Biochemist: The target is a nuclear transport factor 2 family protein from Sphingomonadaceae: MDPVQTLLAIEAIRNLKARYFYCLDTKDWDGFTQVWAPQMAHEMIAEQQKIAGPREDFVAYVAKALAGVVTVHHGHNPQIEITSPTTARAIWPFVDRLKPGPQAHPGAPELIGYGHYHETYEKSEEAGWQIKTQLVTRLRLDRPGAPGFDHAV

The starting antibody Fv, with heavy (HC) and light (LC) chains each numbered sequentially, is: VH: EVQLVESGGGLVQPGGSLRLSCAASGFTISDYSMHWVRQAPGQGLEWVAYINLKERYASYADSVKGRFTISADTSKNTAYLQMNSLRAEDTAVYYCARPQGPIYSREYTGGLAYWGQGTLVTVSS VL: DIQMTQSPSSLSASVGDRVTITCRASQSILYNLAWYQQKPGKAPKLLIYSADDLQSGVPSRFSGSRSGTDFTLTISSLQPEDFATYYCQQYNGLWPPYTFGQGTKVEIK

The predicted pose of the binder on its target:
Amino acid sequence: MDPVQTLLAIEAIRNLKARYFYCLDTKDWDGFTQVWAPQMAHEMIAEQQKIAGPREDFVAYVAKALAGVVTVHHGHNPQIEITSPTTARAIWPFVDRLKPGPQAHPGAPELIGYGHYHETYEKSEEAGWQIKTQLVTRLRLDRPGAPGFDHAV
Amino acid sequence: EVQLVESGGGLVQPGGSLRLSCAASGFTISDYSMHWVRQAPGQGLEWVAYINLKERYASYADSVKGRFTISADTSKNTAYLQMNSLRAEDTAVYYCARPQGPIYSREYTGGLAYWGQGTLVTVSS
Amino acid sequence: DIQMTQSPSSLSASVGDRVTITCRASQSILYNLAWYQQKPGKAPKLLIYSADDLQSGVPSRFSGSRSGTDFTLTISSLQPEDFATYYCQQYNGLWPPYTFGQGTKVEIK
């Protein structure tokens, strides 16, 4: 594959992931839908979330789950590999923070998560690069201000 | 072999307190979430509470929030349910239960694969 | 909270019958649903997790499926030992509760 085309694909995928975070954190669900391939798979191991099928099902789920929750997602330092003119994969380290508002999950602490997105991408003529599969692994999940409950820690 | 053994049930008057224990063997409780599920006589199952020791987080059903406290002692590999301000509707068999896999593993699901035998709590004057 | 509406509340069937039990979630829970079997005086036993994955040691006549927010437990050929009460449970999201359906009692005709 031509080196210039490879670099352009890498930059397009960086912009795609930036749109993913922006749409997610601003609750732009129409924009969030467009970052996904029409048929997709998503899994978050620590949260026991797994779904495959139409992107609209996943987006509807996320919209409901994050209603009234202020979120901040930052991914960075990606390892991006273009595997063909229309396919790619990446690993994104991330940190996220989820803070429920007064009406969403009253009294629940903020969540601060650390982990990696493991993603694959497909390029279509109509939509460009989109996320095809996403696996989220967590290294750590903190709940600041939650009561301590283990005397041996 | 994974085993969970509940104890501490009994007869108590309304407004009273009891502490249930769930002694675990065959695994380390700090690697798993631990759950309490209850069943009133002739009724269905009701999720009561869980504790996630890695995240130092506990959560409760609305029916018991503010009255029950779940905790654990990792040195004894034992989870606890402190039940205060008991009411007649708290009368039930109380089970402790554990999911299939460790927290953050690919084997982790919310399906409760291991259950104790249950301990009966009766709240009656 | 997510409500799980289980139906029917009871049913009668003969050995060899195909039995179906349904649960409906009040909102999307993806695949985060488990099915349990409970016999009188015993603790519940996990049958199905993740909506359609069979727990180890559970006979292959049991299966689960999902269509949107509708979930089905199927027993393809009812056996005498399948006479029990069945519960679904959702375990969706980062914030509990993880609610159960009301139960379905399966009785032999």
């Amino acid at each position: 594959m031509d080196p210039v085309q490879t670099l352009l694909a890498i930059e397009a995928i960086r912009n795609l992931k930036a749109r993913y975070f922006y749409c997610l954190d601003t609750k732009d669900w129409d924009g969030f839908t467009q970052v996904w391939a029409p048929q997709m798979a998503h899994e978050m191991i620590a949260e026991q979330q797994k779904i495959a099928g139409p992107r609209e099902d996943f987006v509807a789920y996320v919209a409901k789950a994050l209603a009234g929750v202020v979120t901040v997602h930052h991914g960075h330092n990606p390892q991006i590999e273009i595997t063909s003119p229309t396919t790619a994969r990446a690993i994104w380290p991330f940190v996220d923070r989820l803070k429920p508002g007064p009406q969403a999950h009253p009294g629940a602490p903020e969540l601060i998560g650390y982990g990696h997105y493991h993603e694959t991408y497909e390029k279509s003529e109509e939509a460009g690069w989109q996320i095809k599969t996403q696996l989220v692994t967590r290294l750590r999940l903190d709940r600041p201000g939650a009561p301590g409950f283990d005397h041996a820690v | 072999e994974v085993q969970l053994v509940e104890s501490g049930g009994g007869l108590v008057q309304p407004g009273g307190s009891l502490r249930l224990s769930c002694a675990a063997s065959g695994f380390t409780i700090s690697d798993y979430s631990m759950h309490w599920v209850r069943q009133a006589p002739g009724q269905g199952l009701e999720w009561v509470a869980y504790i996630n020791l890695k995240e130092r987080y506990a959560s409760y059903a609305d029916s018991v929030k503010g009255r029950f406290t779940i905790s654990a002692d990792t040195s004894k590999n034992t989870a606890y349910l402190q039940m205060n301000s008991l009411r007649a509707e708290d009368t039930a068999v109380y089970y402790c239960a554990r999911p299939q896999g460790p927290i953050y593993s690919r084997e982790y699901t919310g399906g409760l694969a291991y259950w104790g035998q249950g301990t009966l709590v009766t709240v009656s004057s | 909270d997510i409500q799980m509406t289980q139906s029917p509340s009871s049913l009668s069937a003969s050995v060899g019958d195909r039995v179906t039990i349904t649960c409906r979630a009040s909102q999307s829970i993806l695949y985060n649903l488990a099915w349990y079997q409970q016999k009188p005086g015993k603790a519940p036993k996990l049958l199905i997790y993740s909506a359609d994955d069979l727990q180890s040691g559970v006979p292959s006549r049991f299966s689960g499926s999902r269509s949107g927010t509708d979930f089905t437990l199927t027993i393809s050929s009812l056996q005498p030992e399948d006479f029990a009460t069945y519960y679904c449970q959702q375990y969706n999201g980062l914030w509990p509760p993880y609610t159960f359906g009301q139960g379905t009692k399966v009785e032999i005709k």

Structural biologist: All structures and binding effects here are computed and would need confirming by experiment.

Biochemist: What happens with HC Y to G at position 57, LC N to H at position 32 and LC L to R at position 94?

Structural biologist: HC Y57 touches target P109 and R143, LC N32 hydrogen-bonds to target Q48's backbone, and LC L94 meets target E47 and L111. The candidate is predicted to bind much worse. No reliable pose emerges, though removing a ring and putting charge beside L111 may both cost.

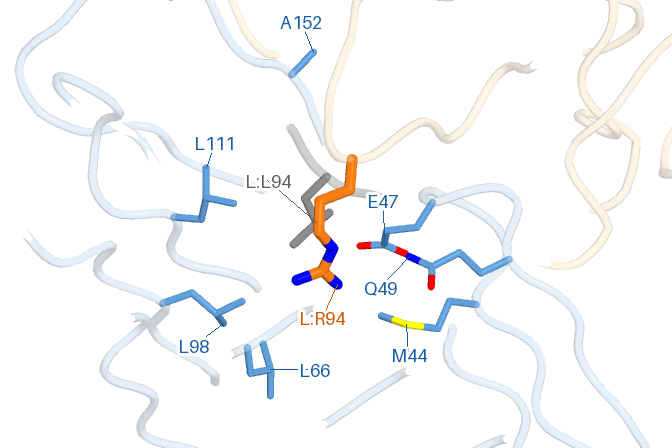
LC L to R at position 94, old side chain gray and new orange, with target residues including E47 and L111 in blue. Here and below, any dashes link polar atoms that lie close in one sampled model; the text follows the consensus of the predictions, so the two can differ.

Biochemist: And LC Q to D at position 27 with LC L to M at position 30?

Structural biologist: LC Q27 touches target K64, and LC L30 lies against target Q49, I51 and Y61. The pair is predicted to be harmless but no improvement, so the reference stays. Those contacts persist, and LC D27 adds a salt bridge to K64, perhaps too exposed to matter.

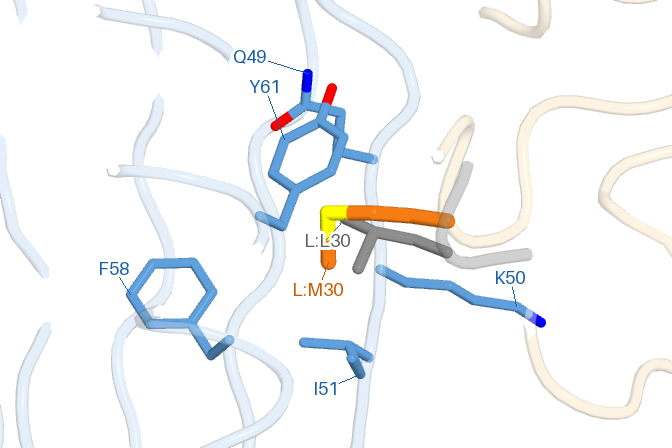
LC L to M at position 30, with target Q49, I51 and Y61.

Biochemist: What about HC Y to N at position 108, LC L to G at position 30 and LC D to E at position 53?

Structural biologist: HC Y108 rests on target Q48, LC L30 on the I51 patch, and LC D53 has no stable partner. This candidate is predicted to bind better and becomes the reference. HC N108 hydrogen-bonds to target Q48 and the I45 and A46 backbone, LC E53 forms a salt bridge with target K50, and LC G30 only grazes the surface. The polar gains may outweigh the lost packing, but no substitution is isolated.

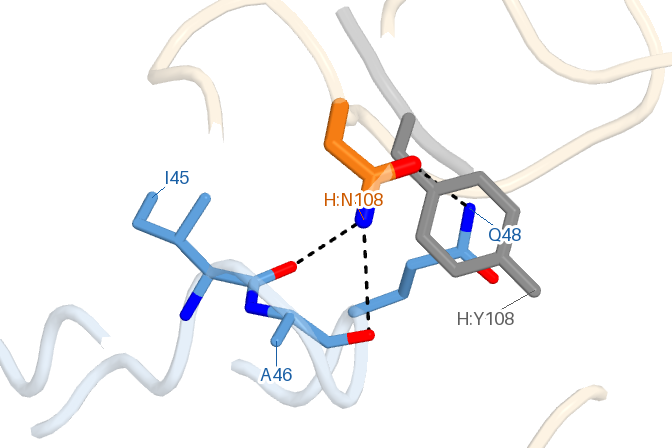
HC Y to N at position 108, with target I45, A46 and Q48.

Biochemist: How about HC Y to P at position 57, LC Y to R at position 31 and LC L to I at position 94?

Structural biologist: HC Y57 touches target P109, R143 and A146, LC Y31 follows target K50 to A52, and LC L94 meets target E47 and L111. The set is predicted to weaken binding. The pose shifts, with HC P57 reaching target F149 and LC I94 target L141, while LC R31 disengages. Losing its backbone pairing with K50 plausibly contributes.

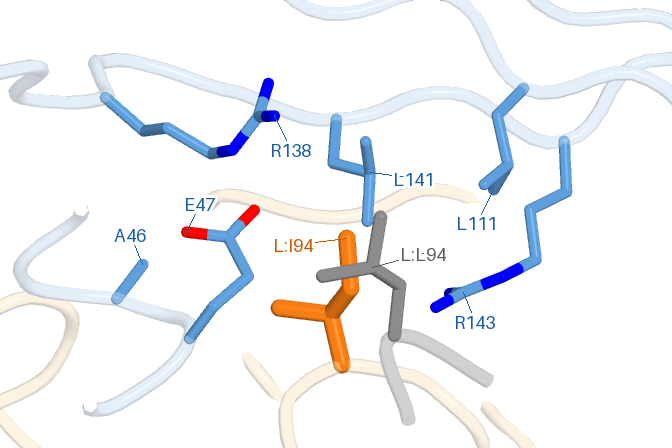
LC L to I at position 94, old binder overlaid on the new pose, with target E47, L111 and L141.

Biochemist: Next, HC Y to D at position 104, HC N to S at position 108 and LC N to V at position 92?

Structural biologist: HC Y104 contacts target A46 and R138 to L141, HC N108 bonds around target Q48, and LC N92 bonds to target Y61. The combination is computed to be strongly unfavorable. There is no dependable pose, but it probably sacrifices aromatic packing and hydrogen bonds together.

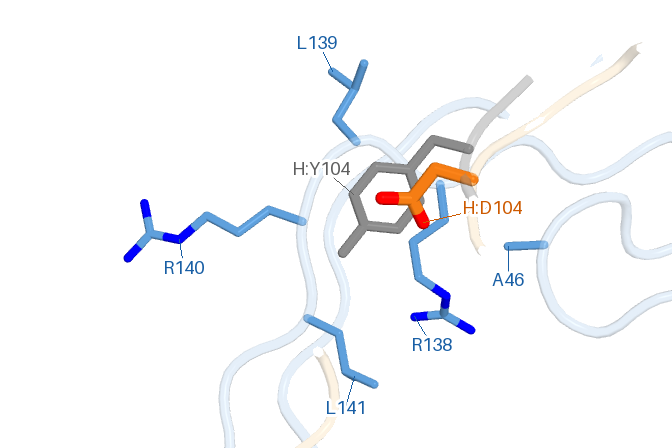
HC Y to D at position 104, with target A46 and R138 to L141.

Biochemist: And HC Y to F at position 57, LC G to K at position 30 and LC G to L at position 93?

Structural biologist: HC Y57 covers target P109, R143 and A146, LC G30 skims the I51 patch, and LC G93's backbone bonds to target Q49. These are predicted to diminish binding greatly. HC F57 loses P109, LC K30 bonds to target Q49 and Y61, and LC L93 meets target Q48. The pose moves and HC N108 loses its earlier hydrogen bonds, possibly through crowding.

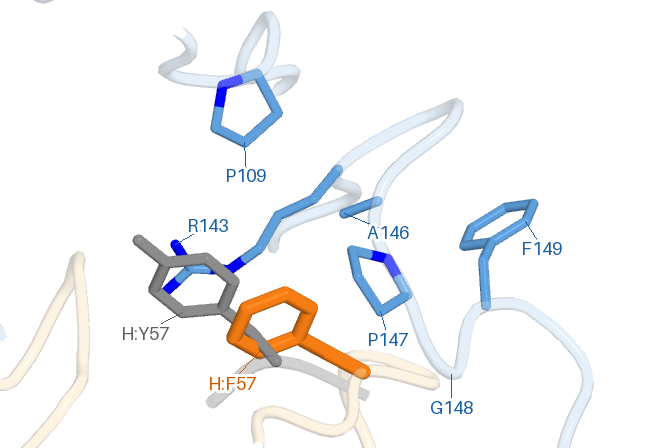
HC Y to F at position 57, with target P109, R143 and A146.

Biochemist: What of LC Y to F at position 91 with LC G to E at position 93?

Structural biologist: Both backbones bond to target Q49, and LC Y91 leans on target Q48. The pair is predicted to be very harmful. Both replacements merely brush the target, and HC N108 loses its bonds to the target backbone. Glutamate beside target E47 may be repelled, or the loop may need glycine's flexibility.

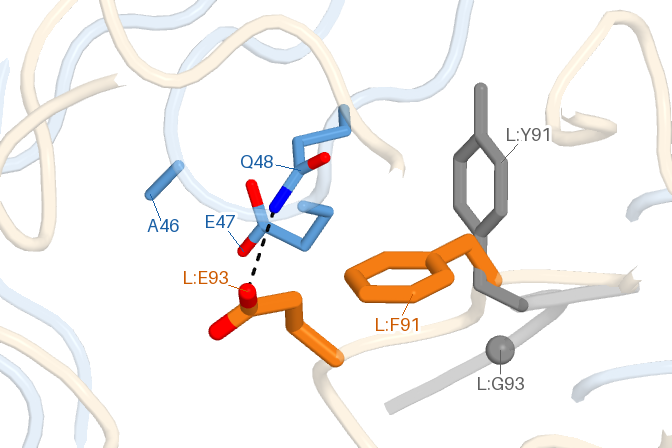
LC G to E at position 93 and Y to F at position 91, old binder overlaid on the new pose, with target E47 and Q48.

Biochemist: And HC R to K at position 56 with HC R to Y at position 106?

Structural biologist: The arginines touch target F149 and L135, respectively. The candidate is predicted to bind far worse. Without a trustworthy pose, the contacts cannot explain why.

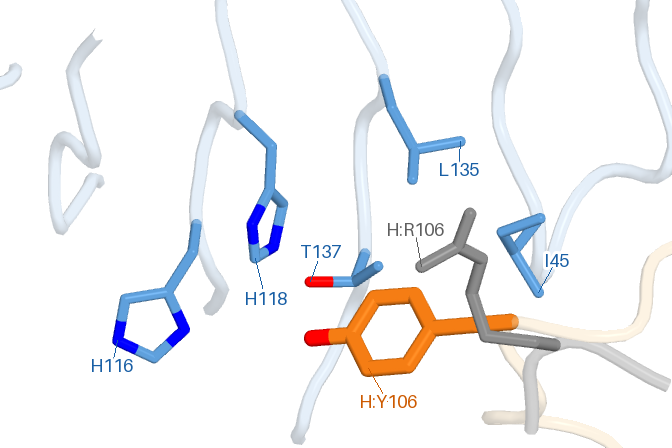
HC R to Y at position 106, overlaid on the earlier pose, with target I45 and L135.

Biochemist: What about HC L to M at position 53 and LC Y to H at position 31?

Structural biologist: HC L53 touches target F149, and LC Y31 runs along target K50 to A52. The pair is predicted to strengthen binding, giving a new reference. Those contacts survive, LC H31 adds a hydrogen bond to target A52's backbone, and LC N32 bonds to target Y61. These bonds may explain it, though either substitution could contribute.

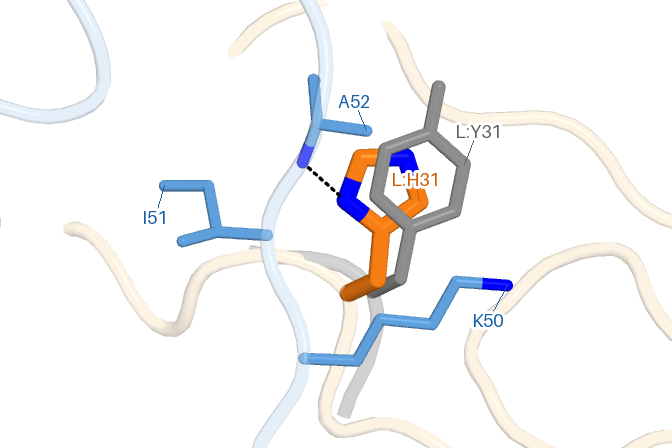
LC Y to H at position 31, with target K50, I51 and A52.

Biochemist: Then HC M to L at position 53 with LC P to T at position 97?

Structural biologist: HC M53 touches target F149, while LC P97 makes no lasting contact. This is predicted to boost binding, and both substitutions enter the reference. The restored HC L53 grazes target V153 and LC T97 remains unengaged, but LC L94 and W95 gain hydrogen bonds to target R143 and P109. Replacing proline may let their loop settle differently.

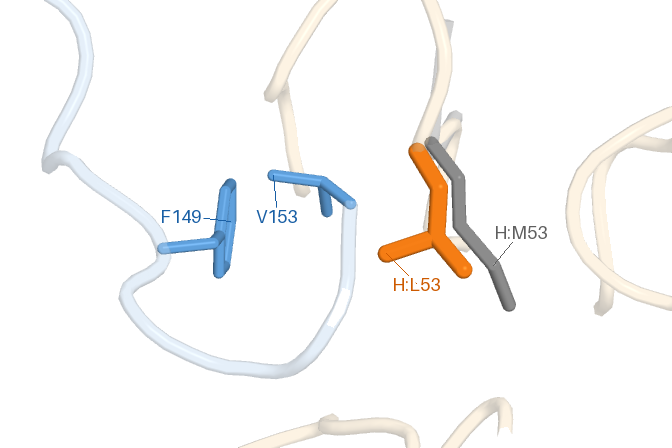
HC M to L at position 53, with target F149 and V153.

Biochemist: How do HC R to T at position 106 and LC N to E at position 32 fare?

Structural biologist: HC R106 touches target L135, and LC N32 bonds to target Q49, Y61 and the K50 backbone. The pair is computed to be unfavorable. HC T106 brushes target I45, and LC E32 keeps only the Y61 hydrogen bond, possibly because glutamate lacks asparagine's donor group.

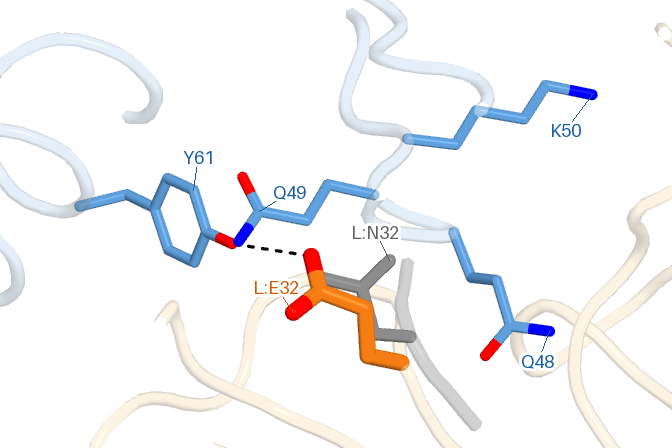
LC N to E at position 32, with target Q49, K50 and Y61.

Biochemist: And in LC, S to A at position 28, Y to V at position 91 and G to P at position 93?

Structural biologist: LC S28 grazes target Y61, while LC Y91 and G93 hold target Q49 through their backbones. The set is predicted to weaken binding sharply. LC A28 rests on target Y61 and LC P93 on target E47 and Q48, but LC V91 disengages and those backbone bonds vanish, suggesting a distorted loop.

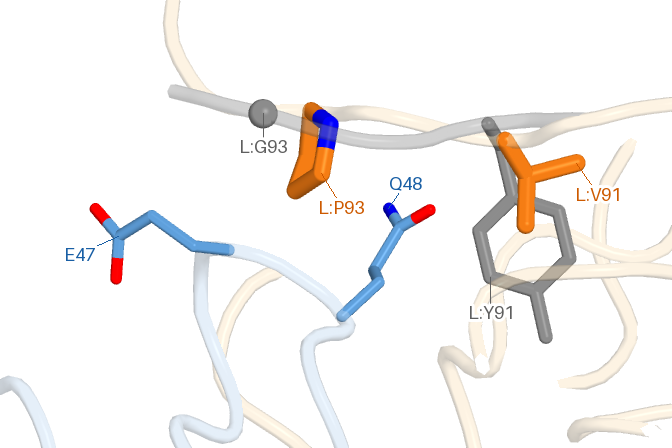
LC G to P at position 93 and Y to V at position 91, old binder overlaid on the new pose, with target E47 and Q48.

Biochemist: What about LC S to W at position 28 with LC G to D at position 30?

Structural biologist: Both originals lightly touch the target around Y61. The candidate is predicted to bind much worse. LC W28 packs against Y61 and LC D30 makes little contact, while HC N108 loses its bonds to the target backbone. Aspartate may suit the hydrophobic I51 patch poorly.

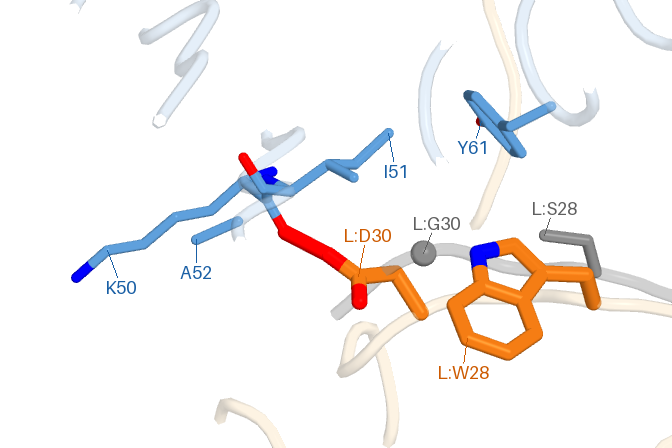
LC G to D at position 30 and S to W at position 28, with target I51 and Y61.

Biochemist: And LC D to E at position 52 with LC N to Q at position 92?

Structural biologist: LC D52 skims target K50, and LC N92 bonds to target Y61. The pair is predicted to be neutral, leaving the reference unchanged. LC E52 has no stable partner, and LC Q92 keeps the Y61 contacts, so either amide apparently serves.

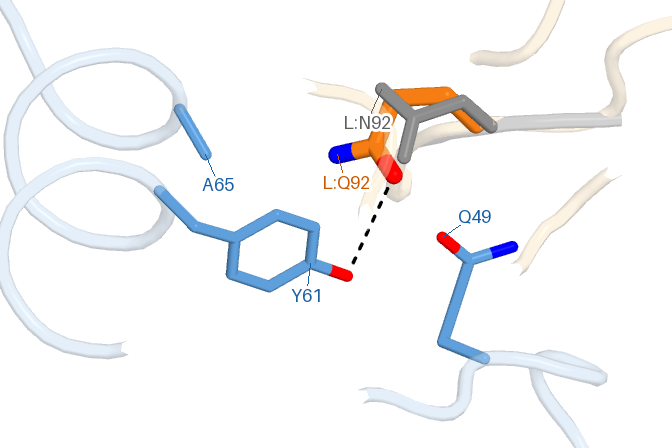
LC N to Q at position 92, with target Q49, Y61 and A65.

Biochemist: How about LC G to F at position 30 and LC N to A at position 32?

Structural biologist: LC G30 hardly engages, whereas LC N32 bonds to target Q49, K50 and Y61. The pair is predicted to be harmful. LC F30 covers target I51, D57, F58 and Y61, but LC A32 loses those bonds and LC H31 loses packing. The new ring seemingly cannot compensate.

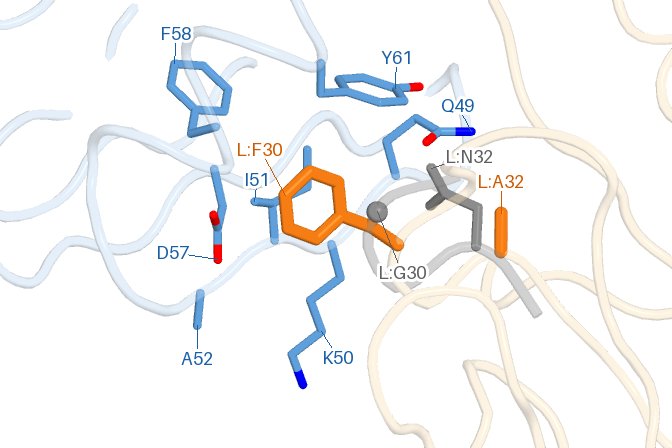
LC G to F at position 30 and N to A at position 32, with target Q49, I51 and Y61.

Biochemist: And HC E to T at position 55, HC Y to R at position 57 and LC Y to L at position 91?

Structural biologist: HC E55 forms a salt bridge with target R143, HC Y57 covers target P109, R143 and A146, and LC Y91 leans on target Q48. The set is computed to be highly unfavorable. HC T55 bonds to R143 through its backbone, HC R57 touches only R143, and LC L91 retains just its bond to target Q49. Lost ring packing and charge repulsion near R143 are plausible causes.

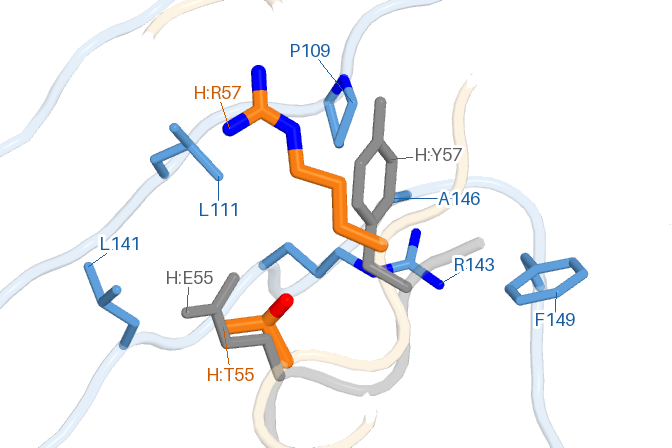
HC E to T at position 55 and Y to R at position 57, with target P109, L141 and R143.

Biochemist: Which design comes out best?

Structural biologist: The tenth candidate, predicted to bind far better than the start, carries HC N108 and LC G30, H31, E53 and T97: VH: EVQLVESGGGLVQPGGSLRLSCAASGFTISDYSMHWVRQAPGQGLEWVAYINLKERYASYADSVKGRFTISADTSKNTAYLQMNSLRAEDTAVYYCARPQGPIYSRENTGGLAYWGQGTLVTVSS VL: DIQMTQSPSSLSASVGDRVTITCRASQSIGHNLAWYQQKPGKAPKLLIYSADELQSGVPSRFSGSRSGTDFTLTISSLQPEDFATYYCQQYNGLWPTYTFGQGTKVEIK

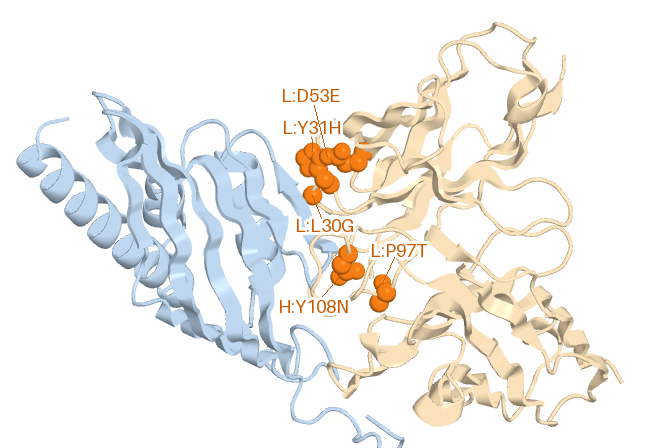
The final complex, target pale blue and binder pale orange, with side chains that differ from the start as orange spheres.

Biochemist: So what does this target want?

Structural biologist: With substitutions always grouped, individual preferences are inferences. The predictions favor compact hydrogen-bonding side chains along target I45 to A52, namely HC N108 and LC H31 and N32, plus an amide at LC 92 for target Y61. They favor acids at HC 55 and LC 53, facing target R143 and K50, and packing from HC Y57 and Y104 and LC Y91, L94 and W95. They also favor keeping glycine at LC 30 and 93, threonine at LC 97 and arginine at HC 106. They disfavor stripping those aromatic rings, placing like charges near target E47 or R143, and trading the hydrogen-bond network for bulk.